# Side-chain requirements of a nanobody directed at general transcription factor IIH subunit 5

Target, general transcription factor IIH subunit 5: MVNVLKGVLIECDPAMKQFLLYLDEANALGKKFIIQDIDDTHVFVIAELVNVLQERVGELMDQNAFSLTQK

Starting nanobody: QVQLQESGGGLVQAGGSLRLSCAASGSISDDYILTWYRQAPGKQREWVATMDFDETLYYASSVEGRFTLSRDNAKNTVYLQMNSLKPEDTAVYYCNLNQDYEEYWGQGTQVTVSS

The two are predicted to dock like this:
Amino acid sequence: MVNVLKGVLIECDPAMKQFLLYLDEANALGKKFIIQDIDDTHVFVIAELVNVLQERVGELMDQNAFSLTQK
Amino acid sequence: QVQLQESGGGLVQAGGSLRLSCAASGSISDDYILTWYRQAPGKQREWVATMDFDETLYYASSVEGRFTLSRDNAKNTVYLQMNSLKPEDTAVYYCNLNQDYEEYWGQGTQVTVSS
Repeated sequence: MVNVLKGVLIECDPAMKQFLLYLDEANALGKKFIIQDIDDTHVFVIAELVNVLQERVGELMDQNAFSLTQK
Repeated sequence: QVQLQESGGGLVQAGGSLRLSCAASGSISDDYILTWYRQAPGKQREWVATMDFDETLYYASSVEGRFTLSRDNAKNTVYLQMNSLKPEDTAVYYCNLNQDYEEYWGQGTQVTVSS
């Protein structure tokens, strides 16, 4: 089996981008989820972790309307 | 260790086309991610386009529909076909290769689009 990291590009505002970087540095999902920091509004994330990330961010922000924009 | 070399830049009139190449050498697997960035004088580096290992393609909105990524695995080279060029596309274009969380950068190739 090839151990290949399939990603998805996430577009978000700069504040959310910094929060995602913080979560990855803090190991908030128990594993690394950012493959590449693209720019201040884009990040390349492990595709299989996107749903978990969205749920975890929602729990931490305690917000109804949060969503990540996949390109 | 991976080395990247961009080529294909130059001077072109608005509406014209150029094809940039990013040739990779060294210890290359076929599961890398390749990203083009560009930087105009006095501006921050700007994301242009990304190709995932399975050739899934992503483009910045400013270039979508005009720029196309493609790959020649036999040559370890990724191409950026740039059509309908505008003066605002003027920049140094850099390729970035990410293999197993390690990023490598080329030295850049100048693209100048005159009006």

The site comprised target strand residues Gly7 to Leu9, Ile35 to Asp39, His42, Phe44 and Ile46, bordered by loop residues including Leu5, Lys6 and Lys71. Initially, the nanobody's CDR2 surrounded target Lys6 with Asp52, Asp54 and Thr56, while CDR3 and framework Tyr37 hydrogen-bonded to target Gln36. Framework Trp47 covered target Leu9, Ile38 and His42.

Numbering is sequential along each chain and follows no antibody scheme; residues belong to the nanobody unless assigned to the target. All structures and effects on binding were computed, not measured.

## 1. Positions 31 and 96

The predicted grip of the p.Asp31Asn, p.Asn96Arg mutant was far looser than that of the starting baseline. Asp31 in CDR1 had been peripheral, whereas Asn96 in CDR3 had hydrogen-bonded to target Gln36. A long, charged arginine may have crowded that site, but no reliable pose emerged.

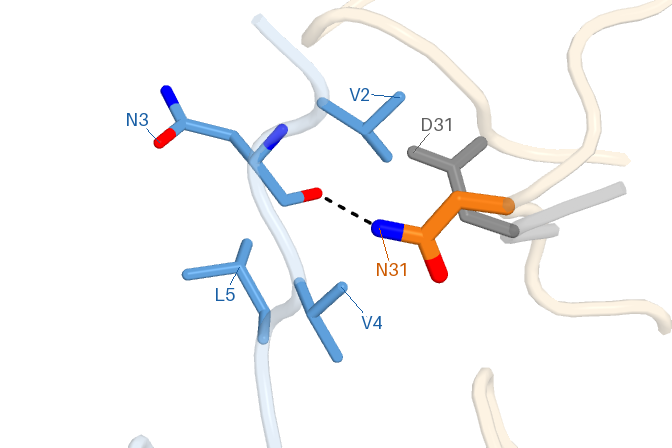
The p.Asp31Asn replacement, with the old side chain gray, the new one orange and target Val2 to Leu5 blue. In every panel, a dashed line is a polar contact in that particular model; only those that persist from model to model count as bonds in the text.

## 2. Positions 33 and 50

With p.Ile33Leu and p.Thr50Leu, modelled association was favored over the baseline. In CDR1, Leu33 kept the contact with target Phe44 and added target Gln36. In CDR2, Thr50 had only grazed target Ile38, whereas leucine packed against target Ile38 and Phe44, plausibly covering this hydrophobic patch better. Both replacements were carried forward.

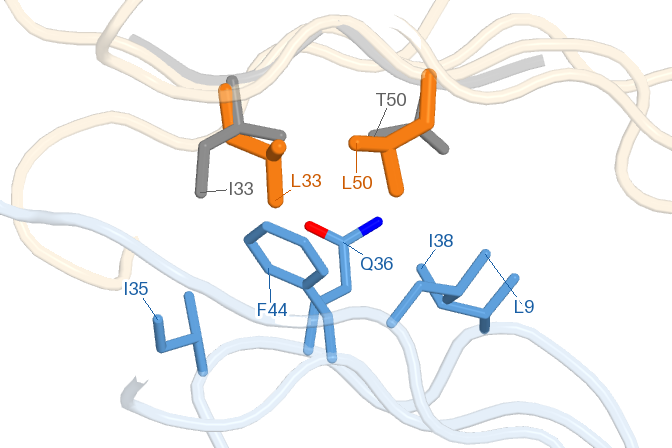
The p.Ile33Leu and p.Thr50Leu replacements beside target Gln36, Ile38 and Phe44.

## 3. Positions 50 and 52

For the p.Leu50Ile, p.Asp52Leu mutant, computed affinity was far lower than the baseline's. No dependable complex was obtained. Asp52 had formed a salt bridge with target Lys6 and a hydrogen bond to the target Gly7 backbone, neither available to a leucine side chain. Altered branching at position 50 may also have contributed.

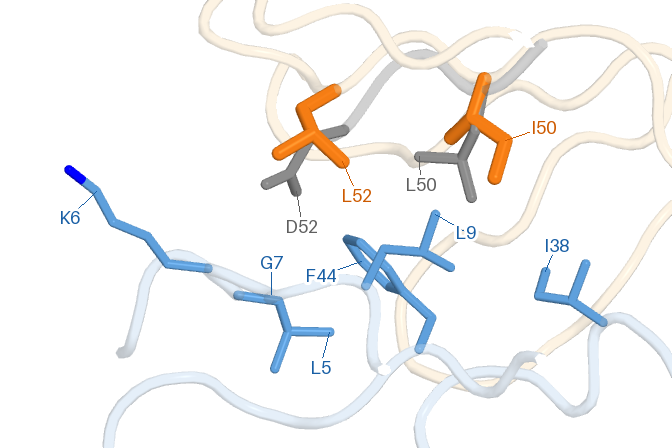
The p.Leu50Ile and p.Asp52Leu replacements near target Lys6, Gly7, Ile38 and Phe44.

## 4. Positions 50 and 96

With p.Leu50Phe and p.Asn96Glu, binding was predicted to deteriorate sharply. Both new residues retained their predecessors' partners, but Asp52 lost its bonds to target Lys6 and Gly7. The larger ring may have displaced CDR2, although the added charge at position 96 could also have been costly.

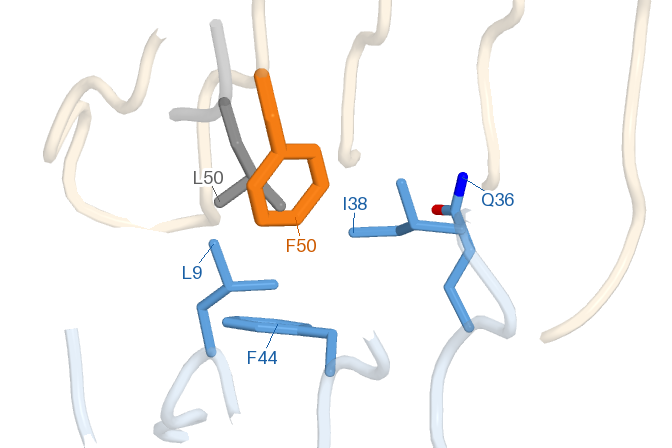
The p.Leu50Phe replacement beside target Ile38 and Phe44.

## 5. Positions 35 and 103

Against the baseline, the p.Thr35Asn, p.Glu103Gln mutant won on predicted affinity. Asn35 in CDR1 and Gln103 in CDR3 each gained a hydrogen bond to target Gln36, consistent with amides serving as both donors and acceptors. Tyr37 shifted its hydrogen bond from that glutamine to the target Ile38 backbone. Both replacements entered the baseline.

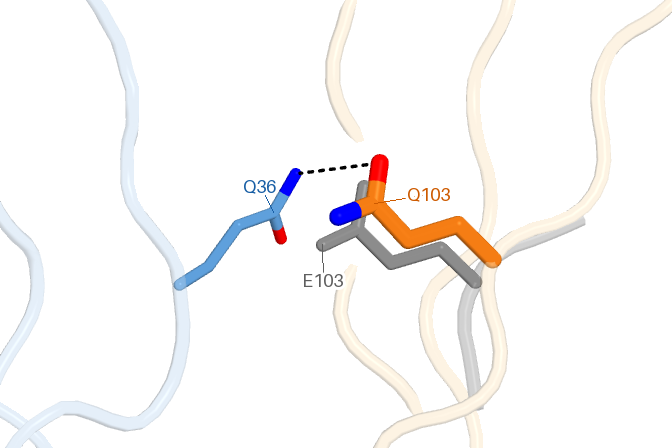
The p.Glu103Gln replacement beside target Gln36.

## 6. Positions 33 and 50

Introducing p.Leu33Val and p.Leu50Trp greatly decreased computed affinity. Both leucines had rested on target Phe44, and the mutant could not be placed reliably. Tryptophan was probably too bulky for the space, although its effect was not isolated.

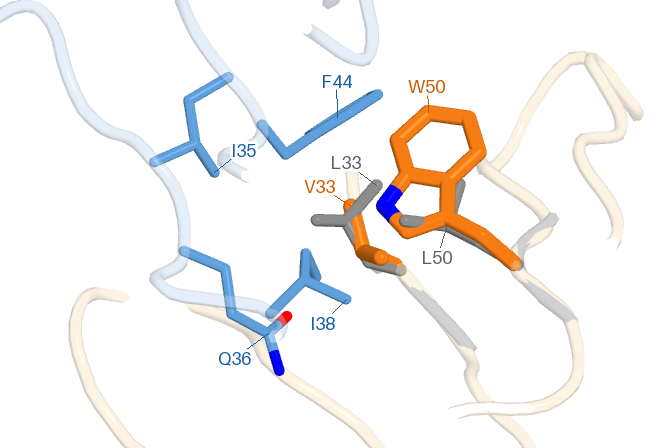
The p.Leu33Val, p.Leu50Trp mutant laid onto the earlier pose, near target Gln36, Ile38 and Phe44.

## 7. Positions 50 and 101

The modelled grip of the p.Leu50Phe, p.Tyr101His mutant was looser than the baseline's. Tyr101 in CDR3 had lain against target Lys32 and Ile35, whereas histidine found no steady partner. Phe50 preserved local packing but again coincided with loss of the Asp52 bonds, strengthening the inference that this ring disturbed CDR2.

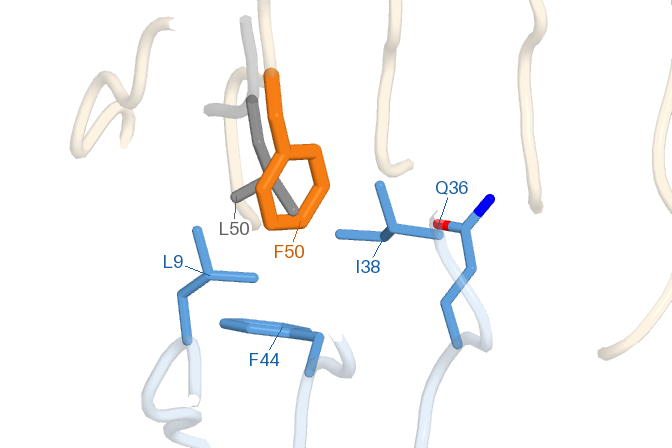
The p.Leu50Phe replacement among target Leu9, Gln36, Ile38 and Phe44.

## 8. Positions 33 and 54

For the nanobody carrying p.Leu33Asn and p.Asp54His, predicted association was disfavored relative to the baseline. Polar Asn33 scarcely reached target Phe44, and His54 touched target Lys6 without the former salt bridge. Poorer nonpolar packing and weaker charge pairing could each have contributed.

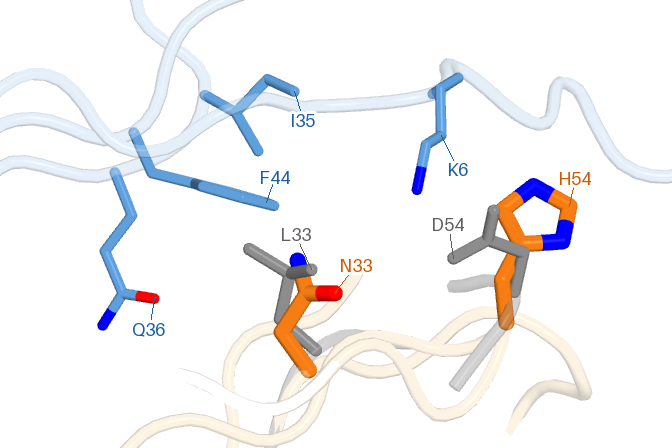
The p.Leu33Asn and p.Asp54His replacements near target Lys6, Gln36 and Phe44.

## 9. Positions 58 and 59

With p.Tyr58Met and p.Tyr59Glu in CDR2, computed affinity was lower than the baseline's. Methionine kept tyrosine's contacts with target Leu9 and Lys71 but lost target Phe44, while Glu59 gave up a marginal contact. Asp52 also lost its polar bonds, suggesting that the disturbance spread along the loop.

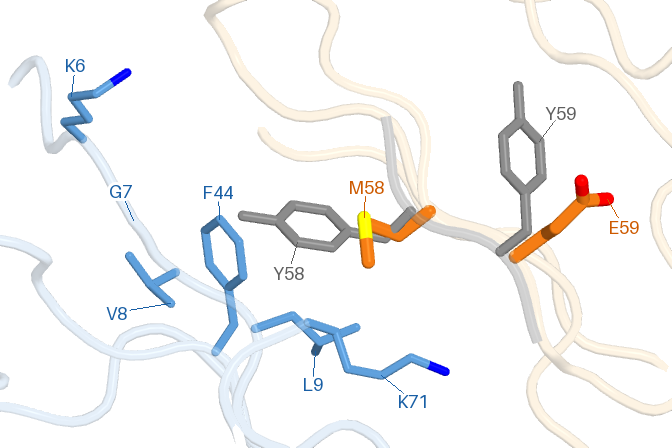
The p.Tyr58Met and p.Tyr59Glu replacements near target Leu9, Phe44 and Lys71.

## 10. Positions 33 and 58

For the p.Leu33Val, p.Tyr58Asn mutant, binding was predicted to remain about the same. Val33 retained only target Phe44, Asn58 retained only target Leu9, and the Asp52 salt bridge disappeared. These thinner contacts did not explain the neutral result, and neither replacement was kept.

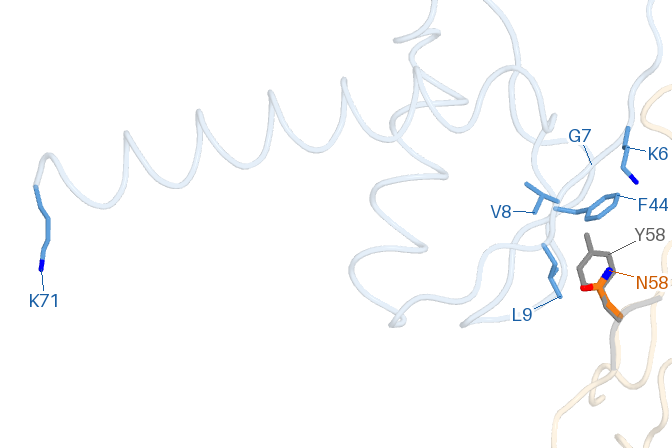
The p.Tyr58Asn replacement near target Leu9, Phe44 and Lys71.

## 11. Positions 33 and 98

Against the baseline, the p.Leu33Thr, p.Asn98Asp mutant lost heavily on predicted affinity. Its pose was uncertain. Asn98 in CDR3 had hydrogen-bonded to target Gln36 and the target Ile35 backbone. Aspartate lacks the amide's donor group, which may have mattered, and threonine offered less nonpolar surface to target Phe44.

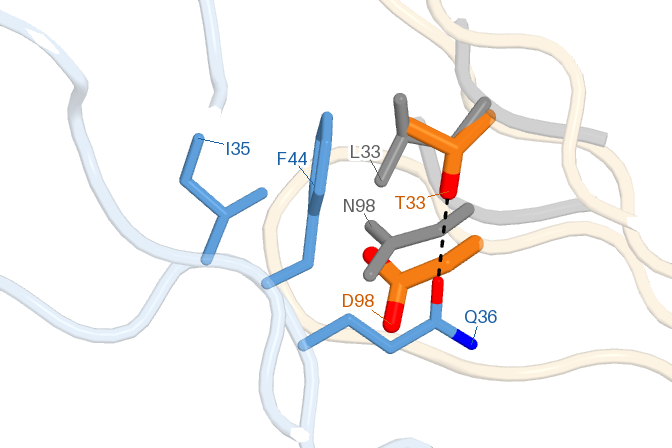
The p.Leu33Thr and p.Asn98Asp replacements near target Ile35, Gln36 and Phe44.

## 12. Positions 50 and 59

Introducing p.Leu50Tyr and p.Tyr59Arg markedly decreased expected affinity. No credible binding mode remained. Since Tyr59 had only brushed target Lys71, the likelier cause was a large, partly polar ring replacing leucine against target Ile38 and Phe44.

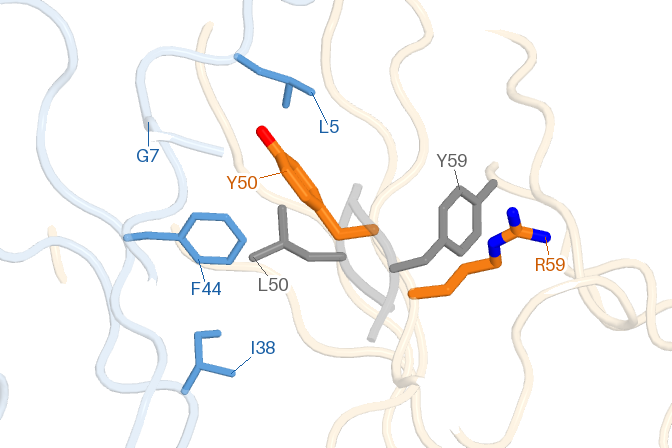
The p.Leu50Tyr and p.Tyr59Arg replacements with target Leu5, Gly7, Ile38 and Phe44.

## 13. Positions 35 and 50

The p.Asn35Thr, p.Leu50Thr mutant had a looser predicted grip than the baseline. Restoring both threonines removed the Asn35 hydrogen bond and most of the packing at position 50, presumably because these side chains were too short. Gln103 also lost its bond to target Gln36.

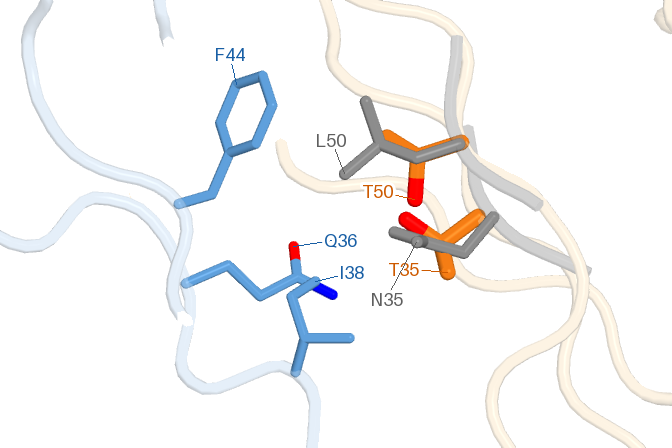
The p.Asn35Thr and p.Leu50Thr replacements beside target Gln36, Ile38 and Phe44.

## 14. Positions 50 and 58

With p.Leu50Asn and p.Tyr58Ser, modelled association was strongly disfavored relative to the baseline. The small polar residues made only glancing contact with target Leu9, Ile38 and Phe44, probably leaving that surface poorly covered. Asp52 lost its polar bonds, and Asn98 its bond to target Gln36.

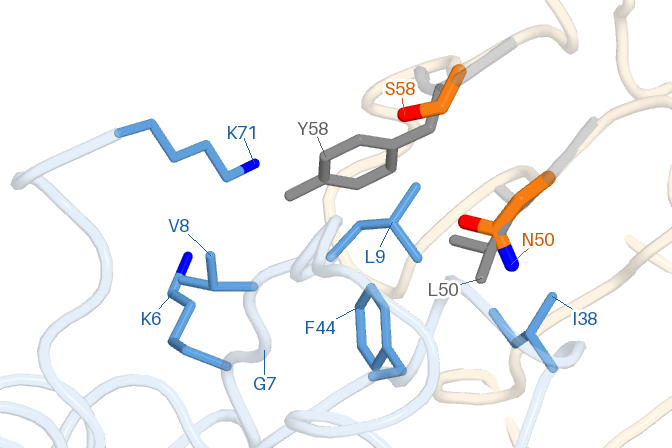
The p.Leu50Asn and p.Tyr58Ser replacements near target Leu9, Ile38 and Phe44.

## 15. Positions 33 and 34

For the p.Leu33Met, p.Leu34Ala mutant, computed affinity was higher than the baseline's. Methionine met target Gln36 and Phe44 as leucine had, position 34 remained without a steady target contact, and Asn35 lost its hydrogen bond. The contacts thus left the gain unexplained, although flexible methionine or a resettled CDR1 might have fitted better. Both replacements were retained.

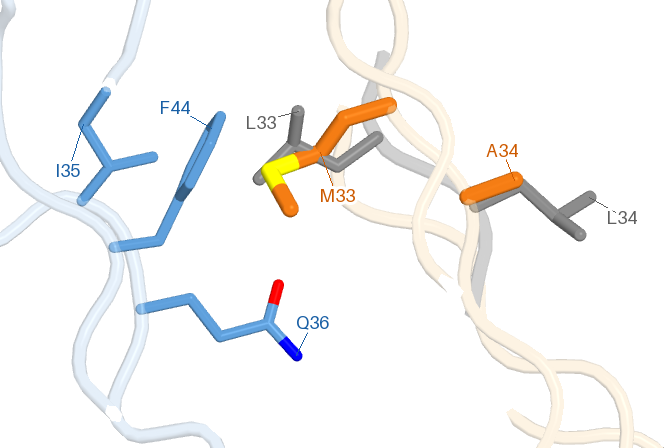
The p.Leu33Met and p.Leu34Ala replacements with target Ile35, Gln36 and Phe44.

## 16. Positions 50 and 103

With p.Leu50Thr and p.Gln103Glu, binding was expected to deteriorate greatly. Glu103 preserved the hydrogen bond to target Gln36, whereas Thr50 hardly reached target Ile38 and Phe44. Lost hydrophobic packing was the more visible explanation, but a penalty from the new charge remained possible.

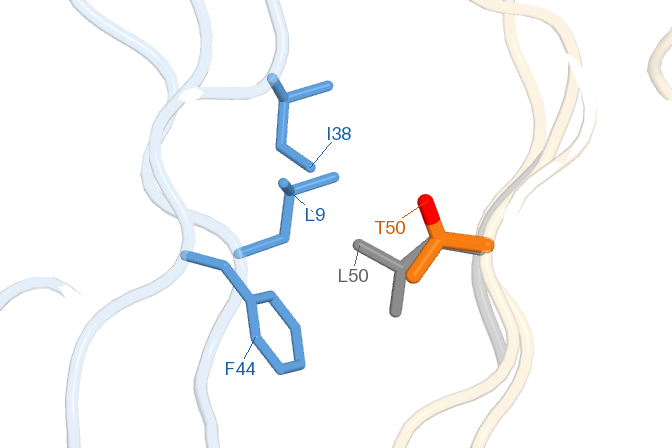
The p.Leu50Thr replacement beside target Leu9, Ile38 and Phe44.

## 17. Positions 52 and 101

Against the baseline, the p.Asp52Glu, p.Tyr101Met mutant lost on predicted affinity. Glutamate maintained the bonds to target Lys6 and Gly7, while Met101 kept target Ile35 but lost target Leu5. Either the missing aromatic surface or the cost of accommodating a longer acid might have been responsible.

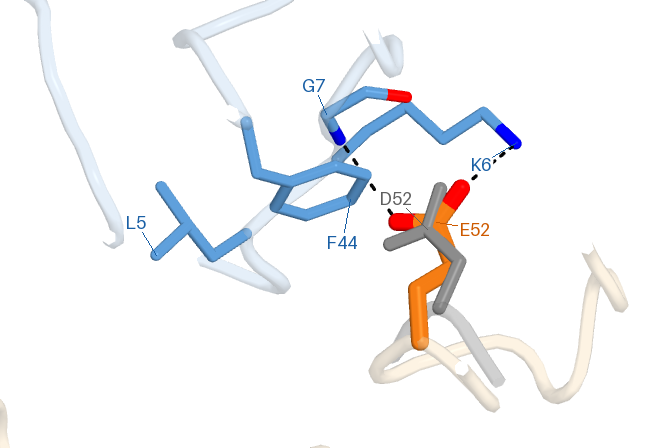
The p.Asp52Glu replacement near target Lys6, Gly7 and Phe44.

## The resulting design and the preferences of the site

The best design combined p.Ile33Met, p.Leu34Ala, p.Thr35Asn, p.Thr50Leu and p.Glu103Gln. It had a confidently modelled interface and was predicted to bind far better than the starting nanobody.

Final nanobody: QVQLQESGGGLVQAGGSLRLSCAASGSISDDYMANWYRQAPGKQREWVALMDFDETLYYASSVEGRFTLSRDNAKNTVYLQMNSLKPEDTAVYYCNLNQDYEQYWGQGTQVTVSS

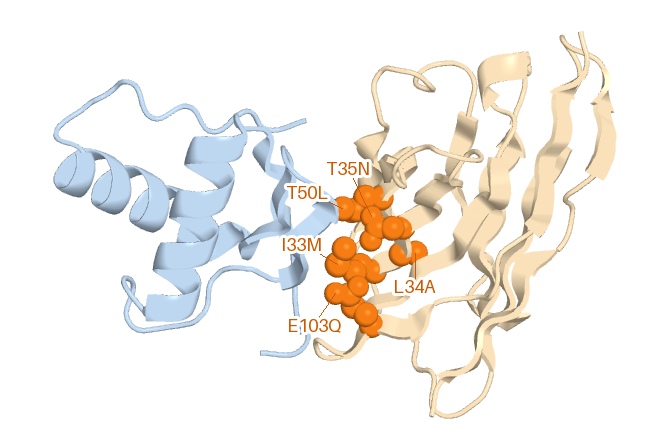
The final complex, with the target pale blue, the nanobody pale orange and side chains differing from the start as orange spheres.

Because replacements came in pairs, preferences at single positions remained inferences. The predictions favored nonpolar cover over target Leu9, Ile38 and Phe44, supplied by Met33, Trp47, Leu50 and Tyr58, although one mutant with Asn58 was tolerated. Leucine at position 50 was the most consistent preference: every mutant that exchanged it for an aromatic, polar or beta-branched residue fared worse.

Around that patch, the predictions favored Asp52 and Asp54, supported by Thr56, at target Lys6, and the neutral amides Asn96, Asn98 and Gln103 at target Gln36. Tyr37 bonded to the target backbone, while aromatic Phe53 and Tyr101 covered target Leu5 and Ile35. The predictions argued against polar residues at position 33, removal of the acids facing target Lys6, and added charge around target Gln36.